Designing an antibody Fv against a putative HTH-type transcriptional regulator

The target, a putative HTH-type transcriptional regulator from Eubacteriales, possibly one domain of it: MDVEIKIDKNIETTKIVIYTKEMTDDISDLACKLSSNPSTIIMGFKDEKVFLLNRDDIFRFYTENNKIFASCLNENFKVKYRLYELEENLNGTSFIRISNSKIANFNKVSSLDMGISGTISLKFKNGDITFVSRRYVDKIKKYLNL

The starting Fv, numbered sequentially along each chain: VH: EVQLVQSGAEVKKPGASVKVSCKASGYTFSNYDYYWVRQAPGQGLEWIGEIFAEDGETNFNEKFKSRATLTVDTSTSTAYLELSSLRSEDTAVYYCARAGNPGYWGQGTLVTVSS VL: DIQMTQSPSSLSASVGDRVTITCKASQNINIWLAWFQQKPGKAPKGLIYSASNLVSGVPSRFSGSGSGTDFTLTISSLQPEDFATYYCQQVNIIPFTFGQGTKVEIK

Structure prediction before any mutation:
């Protein structure tokens, strides 16, 4: 196993990337040992690479073309969880289901707008905007004590 | 510039169907929800229903649910309202709108139902 | 369905007048009410959301108040461009019903 350290003064948080042909128990065990809080690691997939995503860096999970993605600051990663599994595993956290196809991290929301149409729009700290579907509006109002 | 441009006026006979288009430009179409409102001549406003472009989820005024179909085509950034089994009381201007603050509205499409 | 009843149905006013329009919901809608302005041949334009919040770009002479079932739109000093029809809409329970409208005419 080759190890490479790249120093970049523009990096705000240190990250670890594991290049592997396939996920194995050994790779999973390594990821757990490297994490100071293994329960907050989510496996992301992009360009045939596996990324160890810190949950706190994820803005939202969403469905696109029958695949689930985690949205991070500048890039998106495929995840191998279904949304209901993510909702269950993230119960009691800042991750709240906002539609049949989306889960939002409210720690990454910079502002909330209840516009004229009676929906709730969320603006994330990276400038992205998303909407809470009608079915979930009452849940979000209750979560925010509105 | 954010724009919603609707299809042109339609004249239909009772019992026919109409499909009104609402083409979006100036933003990412699939990140928003779209709703439809109609206004009969000299009358007030009536909410028809909404569609979320991300996943196609719809909600309807029960008055229209059996006759109205809402769809989106993300490849053309276009929302559609189809209303079937038209009656003379369906004569109205039909508006599409994108949710948000401020809201963006199409210019309206007059649908006239007459024999 | 929630019925929204506006009062008055029409009014005549002069430039500079204070105008008050009321909207009553048939059941509690909390603060989930919007106000719209519509001029002939144009799409409606949003003025107020969540009962009292001014839509961006709307003049400060417009204000909204109320909660529960009773809501008010106020124009503090009517301007020539404010002659229009005004609608309230509840956005709490589908279908999102509108009031019947209030026509504000020049005196």
């Amino acid at each position: 196993m080759d190890v490479e350290i790249k120093i970049d003064k523009n990096i705000e948080t240190t990250k670890i990337v594991i290049y592997t042909k396939e996920m194995t128990d050994d790779i999973s065990d390594l990821a757990c040992k490297l994490s100071s809080n293994p329960s907050t690691i989510i496996m992301g997939f992009k360009d045939e690479k596996v990324f160890l995503l810190n949950r706190d860096d994820i803005f939202r999970f969403y469905t696109e073309n029958n695949k689930i993605f985690a949205s991070c600051l500048n890039e998106n990663f495929k995840v191998k969880y279904r949304l209901y599994e993510l909702e269950e595993n993230l119960n009691g956290t800042s991750f709240i289901r906002i539609s049949n196809s989306k889960i939002a991290n409210f720690n990454k929301v910079s502002s909330l707008d209840m516009g004229i149409s009676g929906t709730i729009s969320l603006k994330f700290k990276n400038g992205d905007i998303t909407f809470v579907s009608r079915r979930y509006v009452d849940k979000i109002k209750k979560y925010l004590n509105l | 510039e954010v724009q919603l441009v609707q299809s042109g006026a339609e004249v239909k006979k009772p019992g026919a169907s109409v499909k009104v288009s609402c083409k979006a430009s100036g933003y990412t179409f699939s990140n928003y929800d779209y709703y439809w409102v109609r206004q009969a001549p000299g009358q007030g406003l009536e909410w028809i229903g909404e569609i979320f472009a991300e996943d196609g989820e719809t909600n309807f005024n029960e008055k229209f649910k059996s006759r109205a179909t809402l769809t989106v085509d993300t490849s053309t950034s276009t929302a559609y309202l189809e209303l079937s089994s038209l009656r003379s009381e369906d004569t109205a201007v039909y508006y599409c709108a994108r949710a948000g603050n401020p809201g963006y509205w199409g210019q309206g499409t007059l649908v006239t139902v007459s024999s | 369905d929630i019925q929204m009843t506006q009062s008055p149905s029409s009014l005549s006013a002069s430039v500079g007048d204070r105008v008050t329009i009321t909207c009553k919901a048939s059941q509690n809608i909390n603060i989930w009410l919007a106000w719209f302005q519509q001029k002939p041949g144009k799409a409606p334009k949003g003025l107020i959301y969540s009962a009292s919040n001014l839509v961006s770009g709307v003049p400060s002479r417009f204000s909204g108040s109320g909660s529960g079932t009773d809501f008010t739109l106020t124009i503090s000093s009517l301007q020539p461009e404010d002659f229009a029809t005004y609608y309230c809409q509840q956005v709490n329970i589908i279908p999102f019903t509108f009031g019947q409208g209030t026509k504000v005419e020049i005196k």

All structures and binding effects here are computed, not measured.

The first mutant swaps heavy-chain N to Q at position 31, E to L at 54 and A to I at 99, in a design with no reliable pose. Is it worth pursuing? No, it is predicted to bind worse. It also lacks a pose, so contacts cannot explain why. The starting design remains the template.

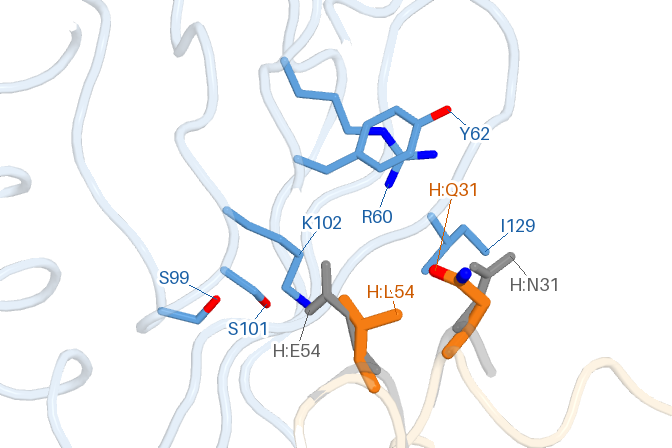
Heavy-chain E to L at 54 and N to Q at 31 near target S101, K102 and I129, with old side chains gray, new ones orange and target residues blue. The close-ups each come from a single predicted structure, whose polar contacts are dashed; the discussion ignores those that don't recur across predictions.

Is light-chain Y to H at framework position 49, where no contacts can yet be assigned, an improvement or a regression? A predicted improvement, and the new template. A pose emerges, with H49 lying against target M114, G115 and I116 and hydrogen-bonding to the M114 backbone. That bond may help locate the antibody on this loop.

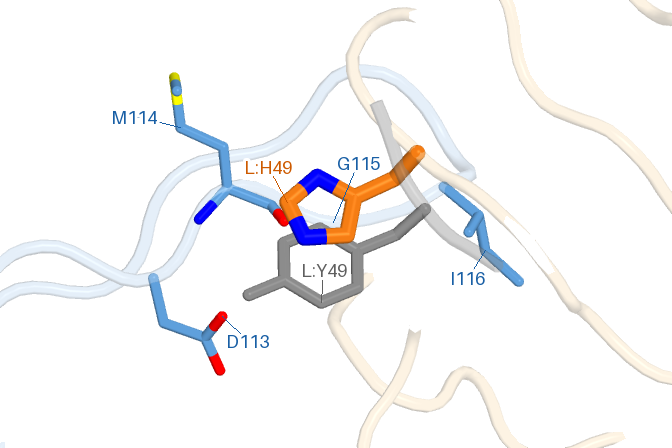
Light-chain Y to H at 49 near target D113 to I116.

Heavy-chain N101 hydrogen-bonds to target D113, heavy-chain P102 grazes target I116, and light-chain N30 grazes target L146. Would swapping N to K at 101, P to Y at 102 and N to V at 30 make the complex more or less stable? Less stable, the prediction says. The pose becomes uncertain, perhaps because two larger residues disturb CDR-H3.

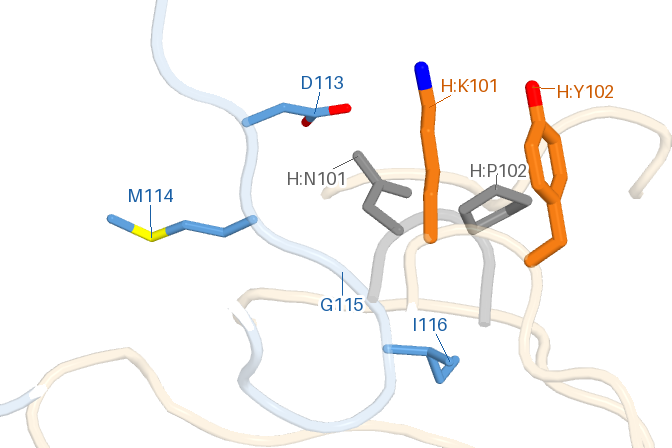
Heavy-chain N to K at 101 and P to Y at 102 near target D113 to I116.

Heavy-chain Y35, in CDR-H1, rests on target S117. Is Y to W at position 35 worth pursuing? Not in this template, where predicted binding is far worse. No dependable pose remains, suggesting that these surroundings cannot accommodate the larger ring.

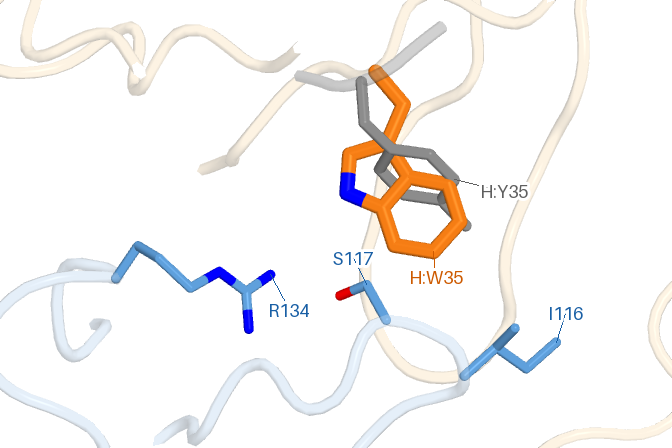
Heavy-chain Y to W at 35 near target I116, S117 and R134.

The next mutant combines heavy-chain D to Y at position 33 with light-chain H to Y at 49 and V to T at 91. D33 skims target V132 to R134, H49 holds the target's M114 loop, and V91 sits against target S117 and G118. Improvement or regression? A predicted regression. The pose is lost, possibly because this undoes the swap that established it.

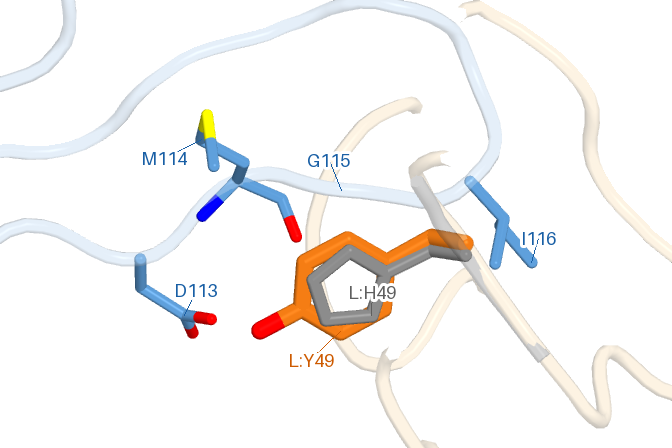
Light-chain H to Y at 49, overlaid on the template's pose, near target D113 to I116.

Heavy-chain N31 brushes target K102 and F131. If N to D at position 31 joined light-chain V to T at 91, beside target S117 and G118, would the complex gain or lose stability? It is predicted to lose stability. Both swaps add polarity with little change in size, but without a trustworthy pose the cause is unclear.

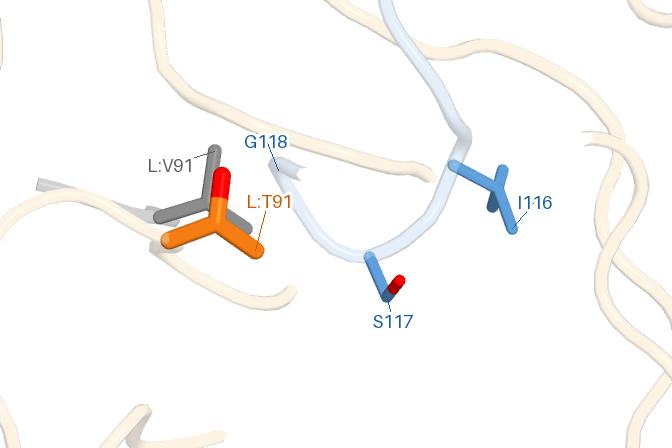
Light-chain V to T at 91 near target I116, S117 and G118.

Heavy-chain D33 only skims target V132 to R134, and heavy-chain G103 hardly reaches target I116. Is swapping D to H at 33 and G to D at 103 worthwhile? Yes, this mutant is predicted to bind better and becomes the template. H33 meets target T119 and S133 and hydrogen-bonds to the R134 backbone, while D103 presses against target I116. Heavy-chain E54 gains a salt bridge to target K102, though heavy-chain N101 loses its bond to target D113. The fuller contact plausibly outweighs that loss.

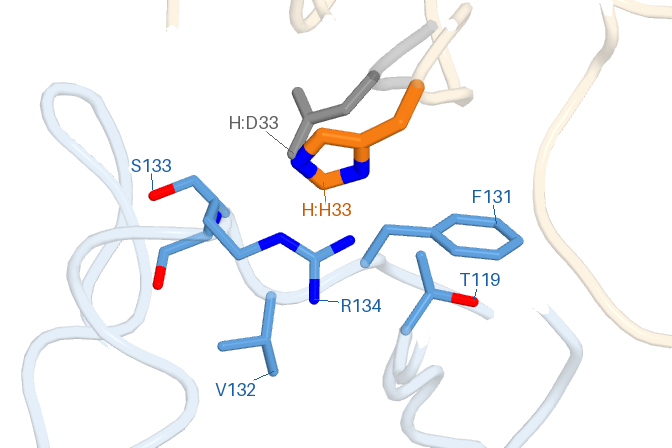
Heavy-chain D to H at 33 near target T119, S133 and R134.

Heavy-chain Y35 and A99 touch target S117 and T119 respectively, and light-chain W32 covers target M114, K141 and L146. Do Y to S at 35, A to G at 99 and W to R at 32 bring an improvement or a regression? A regression, as modelled. S35 makes no lasting contact, G99 only brushes the target, and R32 puts a positive charge near target K141. Lost packing and repulsion probably both contribute.

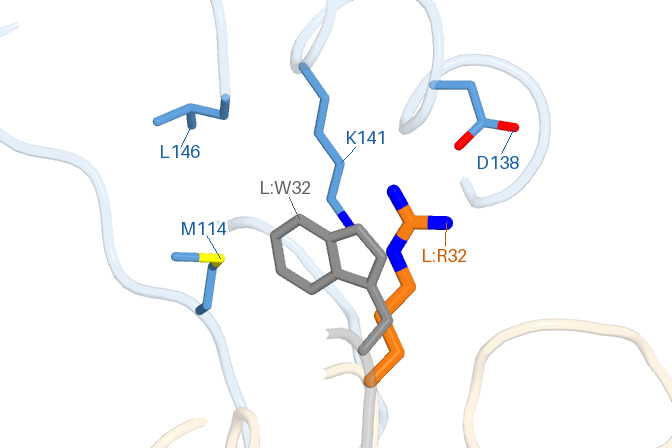
Light-chain W to R at 32 near target M114, K141 and L146.

Heavy-chain N31 now lies on target F131, heavy-chain D55 hydrogen-bonds to target N100, and light-chain H49 still bonds to the target's M114 backbone. With N to I at 31, D to E at 55 and H to Y at 49, is the complex more or less stable? More stable in the prediction, so all three carry forward. The longer E55 reaches target S99 and S101 with several hydrogen bonds, a plausible source of the gain. I31 makes only slight contact, and Y49 keeps the loop packing without the backbone bond, so histidine appears dispensable here.

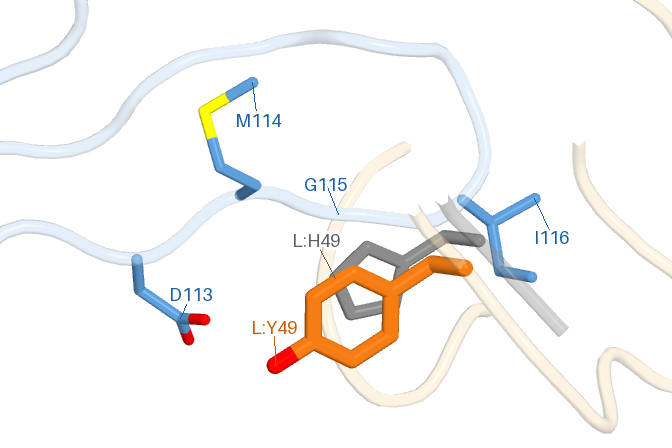
Light-chain H to Y at 49 near target D113 to I116.

Heavy-chain E50 forms a salt bridge with target R134, heavy-chain E55 bonds to target S99 and S101, and light-chain W32 covers target M114, K141 and L146. Is a mutant with E to Y at 50, E to R at 55 and W to D at 32 worth pursuing? No, its predicted binding is far worse. No reliable pose survives, probably because two acidic anchors and a broad hydrophobic contact disappear together.

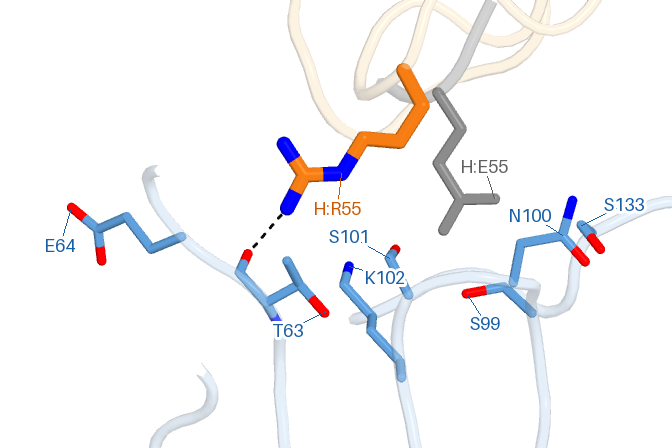
Heavy-chain E to R at 55 near target S99, S101 and K102.

On the heavy chain, I31 grazes target F131, H33 touches target T119, and D103 contacts target I116. Are I to K at 31, H to Y at 33 and D to G at 103 together an improvement or a regression? A computed regression. Y33 adds contacts with target S133 and R134, but K31 and G103 make little contact. Heavy-chain G100 loses its backbone hydrogen bond to target I116 and light-chain V55 stops touching that residue, so the loop is probably held less well.

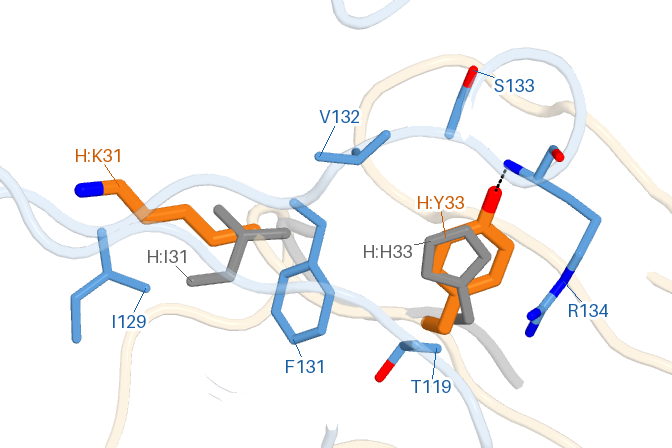
Heavy-chain H to Y at 33 and I to K at 31 near target T119, F131 and R134.

Now heavy-chain Y to W at position 35 accompanies light-chain N to T at 53 and V to T at 91. Y35 touches target S117, V91 touches target S117 and G118, and N53 has no steady partner. Is the complex more or less stable? It is predicted to be more stable, and this becomes the template. W35 spans target I116 and S117, and light-chain Y49 gains contact with target D113, while T53 stays clear of the target and T91 only grazes it. Tryptophan alone was very costly earlier, so its fit seems to depend on the accompanying or intervening swaps.

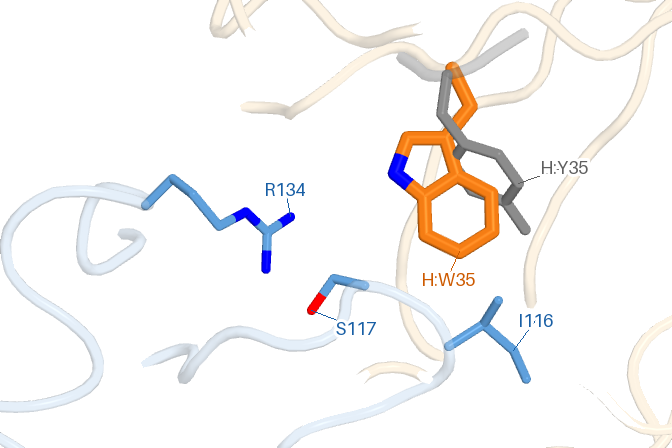
Heavy-chain Y to W at 35 near target I116, S117 and R134.

Heavy-chain H33 now leans on target F131, and heavy-chain E55 still bonds to target S99 and S101. Is H to Y at 33 with E to D at 55 worth pursuing? No, weaker binding is predicted. Y33 reaches target T119, S133 and R134, but the shorter D55 merely brushes target N100. Losing the glutamate's hydrogen bonds is a likely cause, although neither swap is tested alone.

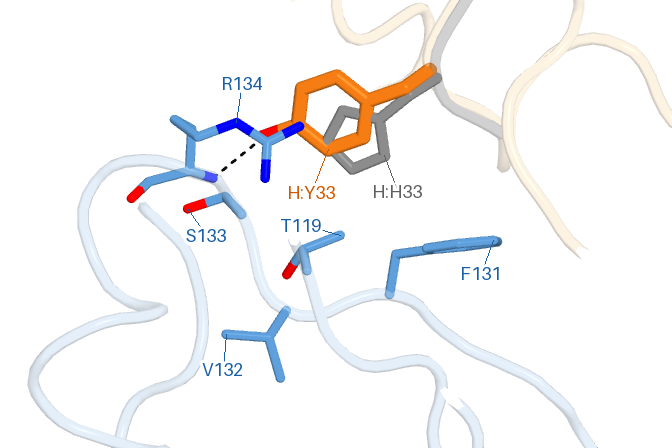
Heavy-chain H to Y at 33 near target T119, F131 and R134.

Heavy-chain E54 pairs with target K102, heavy-chain D103 contacts target I116, and light-chain Y49 covers target D113 to G115, hydrogen-bonding to D113. Do E to Q at 54, D to V at 103 and Y to S at 49 make an improvement or a regression? A large predicted regression. Q54 trades the salt bridge for a hydrogen bond, and the small S49 gives up target D113 and M114. V103 still touches target I116, but heavy-chain G100 loses its bond there. Several anchors seem to weaken at once.

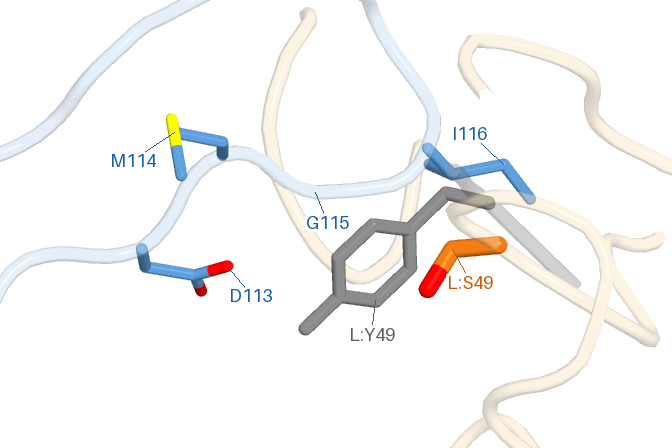
Light-chain Y to S at 49 near target D113 to I116.

Heavy-chain D103 and light-chain V55 both touch target I116, and light-chain F96 lies against target R134. Would D to A at 103, V to W at 55 and F to M at 96 stabilize or destabilize the complex? It is predicted to be far less stable. W55 keeps its contact, but A103 loses touch and M96 meets target S117 instead of R134. Heavy-chain G100 and light-chain Y49 lose their hydrogen bonds, suggesting a poorly seated target loop.

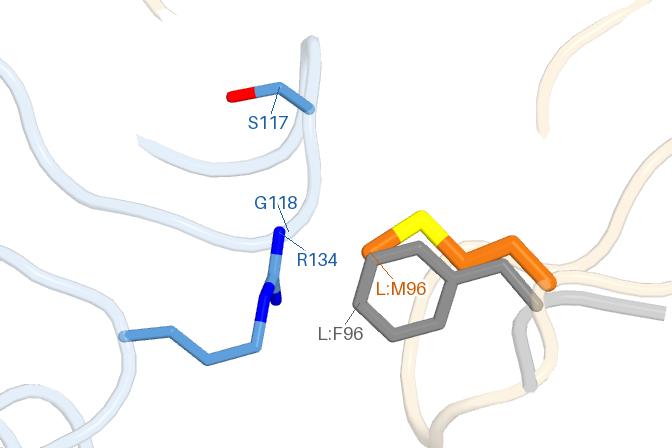
Light-chain F to M at 96 near target S117, G118 and R134.

Heavy-chain I31 skims target I129 and F131, light-chain Y49 bonds to target D113, and light-chain F96 meets target R134. Is a mutant with I to N at 31, Y to H at 49 and F to Y at 96 worth pursuing? No, it is predicted to bind far worse. N31 settles on target F131, H49 trades target D113 for the M114 backbone, and Y96 hydrogen-bonds to target R134, which light-chain I94 no longer touches. These contacts do not readily explain so large a drop.

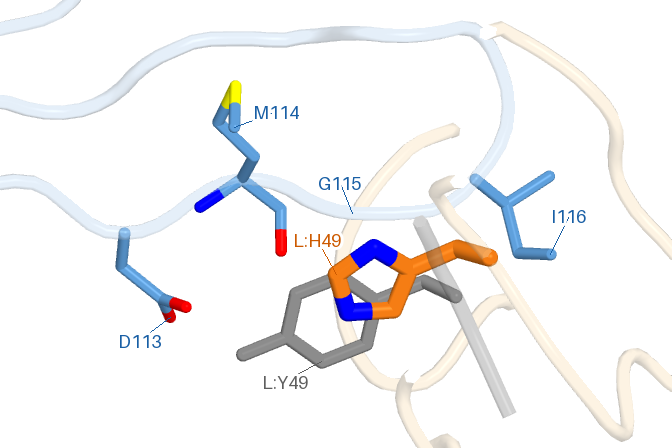
Light-chain Y to H at 49 near target D113 to I116.

The best design is the template that introduced heavy-chain W35 with light-chain T53 and T91, retaining heavy-chain I31, H33, E55 and D103. It has a confident modelled interface and far better predicted binding than the start: VH: EVQLVQSGAEVKKPGASVKVSCKASGYTFSIYHYWWVRQAPGQGLEWIGEIFAEEGETNFNEKFKSRATLTVDTSTSTAYLELSSLRSEDTAVYYCARAGNPDYWGQGTLVTVSS VL: DIQMTQSPSSLSASVGDRVTITCKASQNINIWLAWFQQKPGKAPKGLIYSASTLVSGVPSRFSGSGSGTDFTLTISSLQPEDFATYYCQQTNIIPFTFGQGTKVEIK

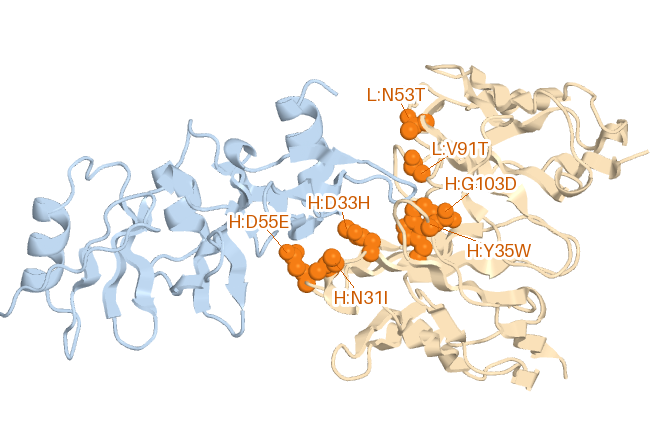
The final complex, with the target pale blue, the binder pale orange and side chains that differ from the start as orange spheres.

The predictions favor a close hold on the target's D113 to S117 stretch. Heavy-chain W35 and D103 and light-chain F36 and V55 surround target I116, heavy-chain G100 bonds to its backbone, and light-chain Y49 and heavy-chain N101 hydrogen-bond to target D113. The preferred rings at heavy-chain 35 and light-chain 49 depend on their surroundings.

They also favor acids in CDR-H2: heavy-chain E50 for target R134, E54 for target K102, and E55, long enough to reach target S99 and S101. Aromatic side chains supply much of the remaining packing, with heavy-chain Y32, H33 and F52 on target F131, light-chain F96 on target R134, and light-chain W32 over target M114, K141 and L146.

The predictions disfavor mutants that remove those acids, put a charge at light-chain 32, replace light-chain F96 or heavy-chain D103, or put tyrosine at heavy-chain 33, though all these swaps came in combinations. Extra contacts at one position do not ensure better predicted binding.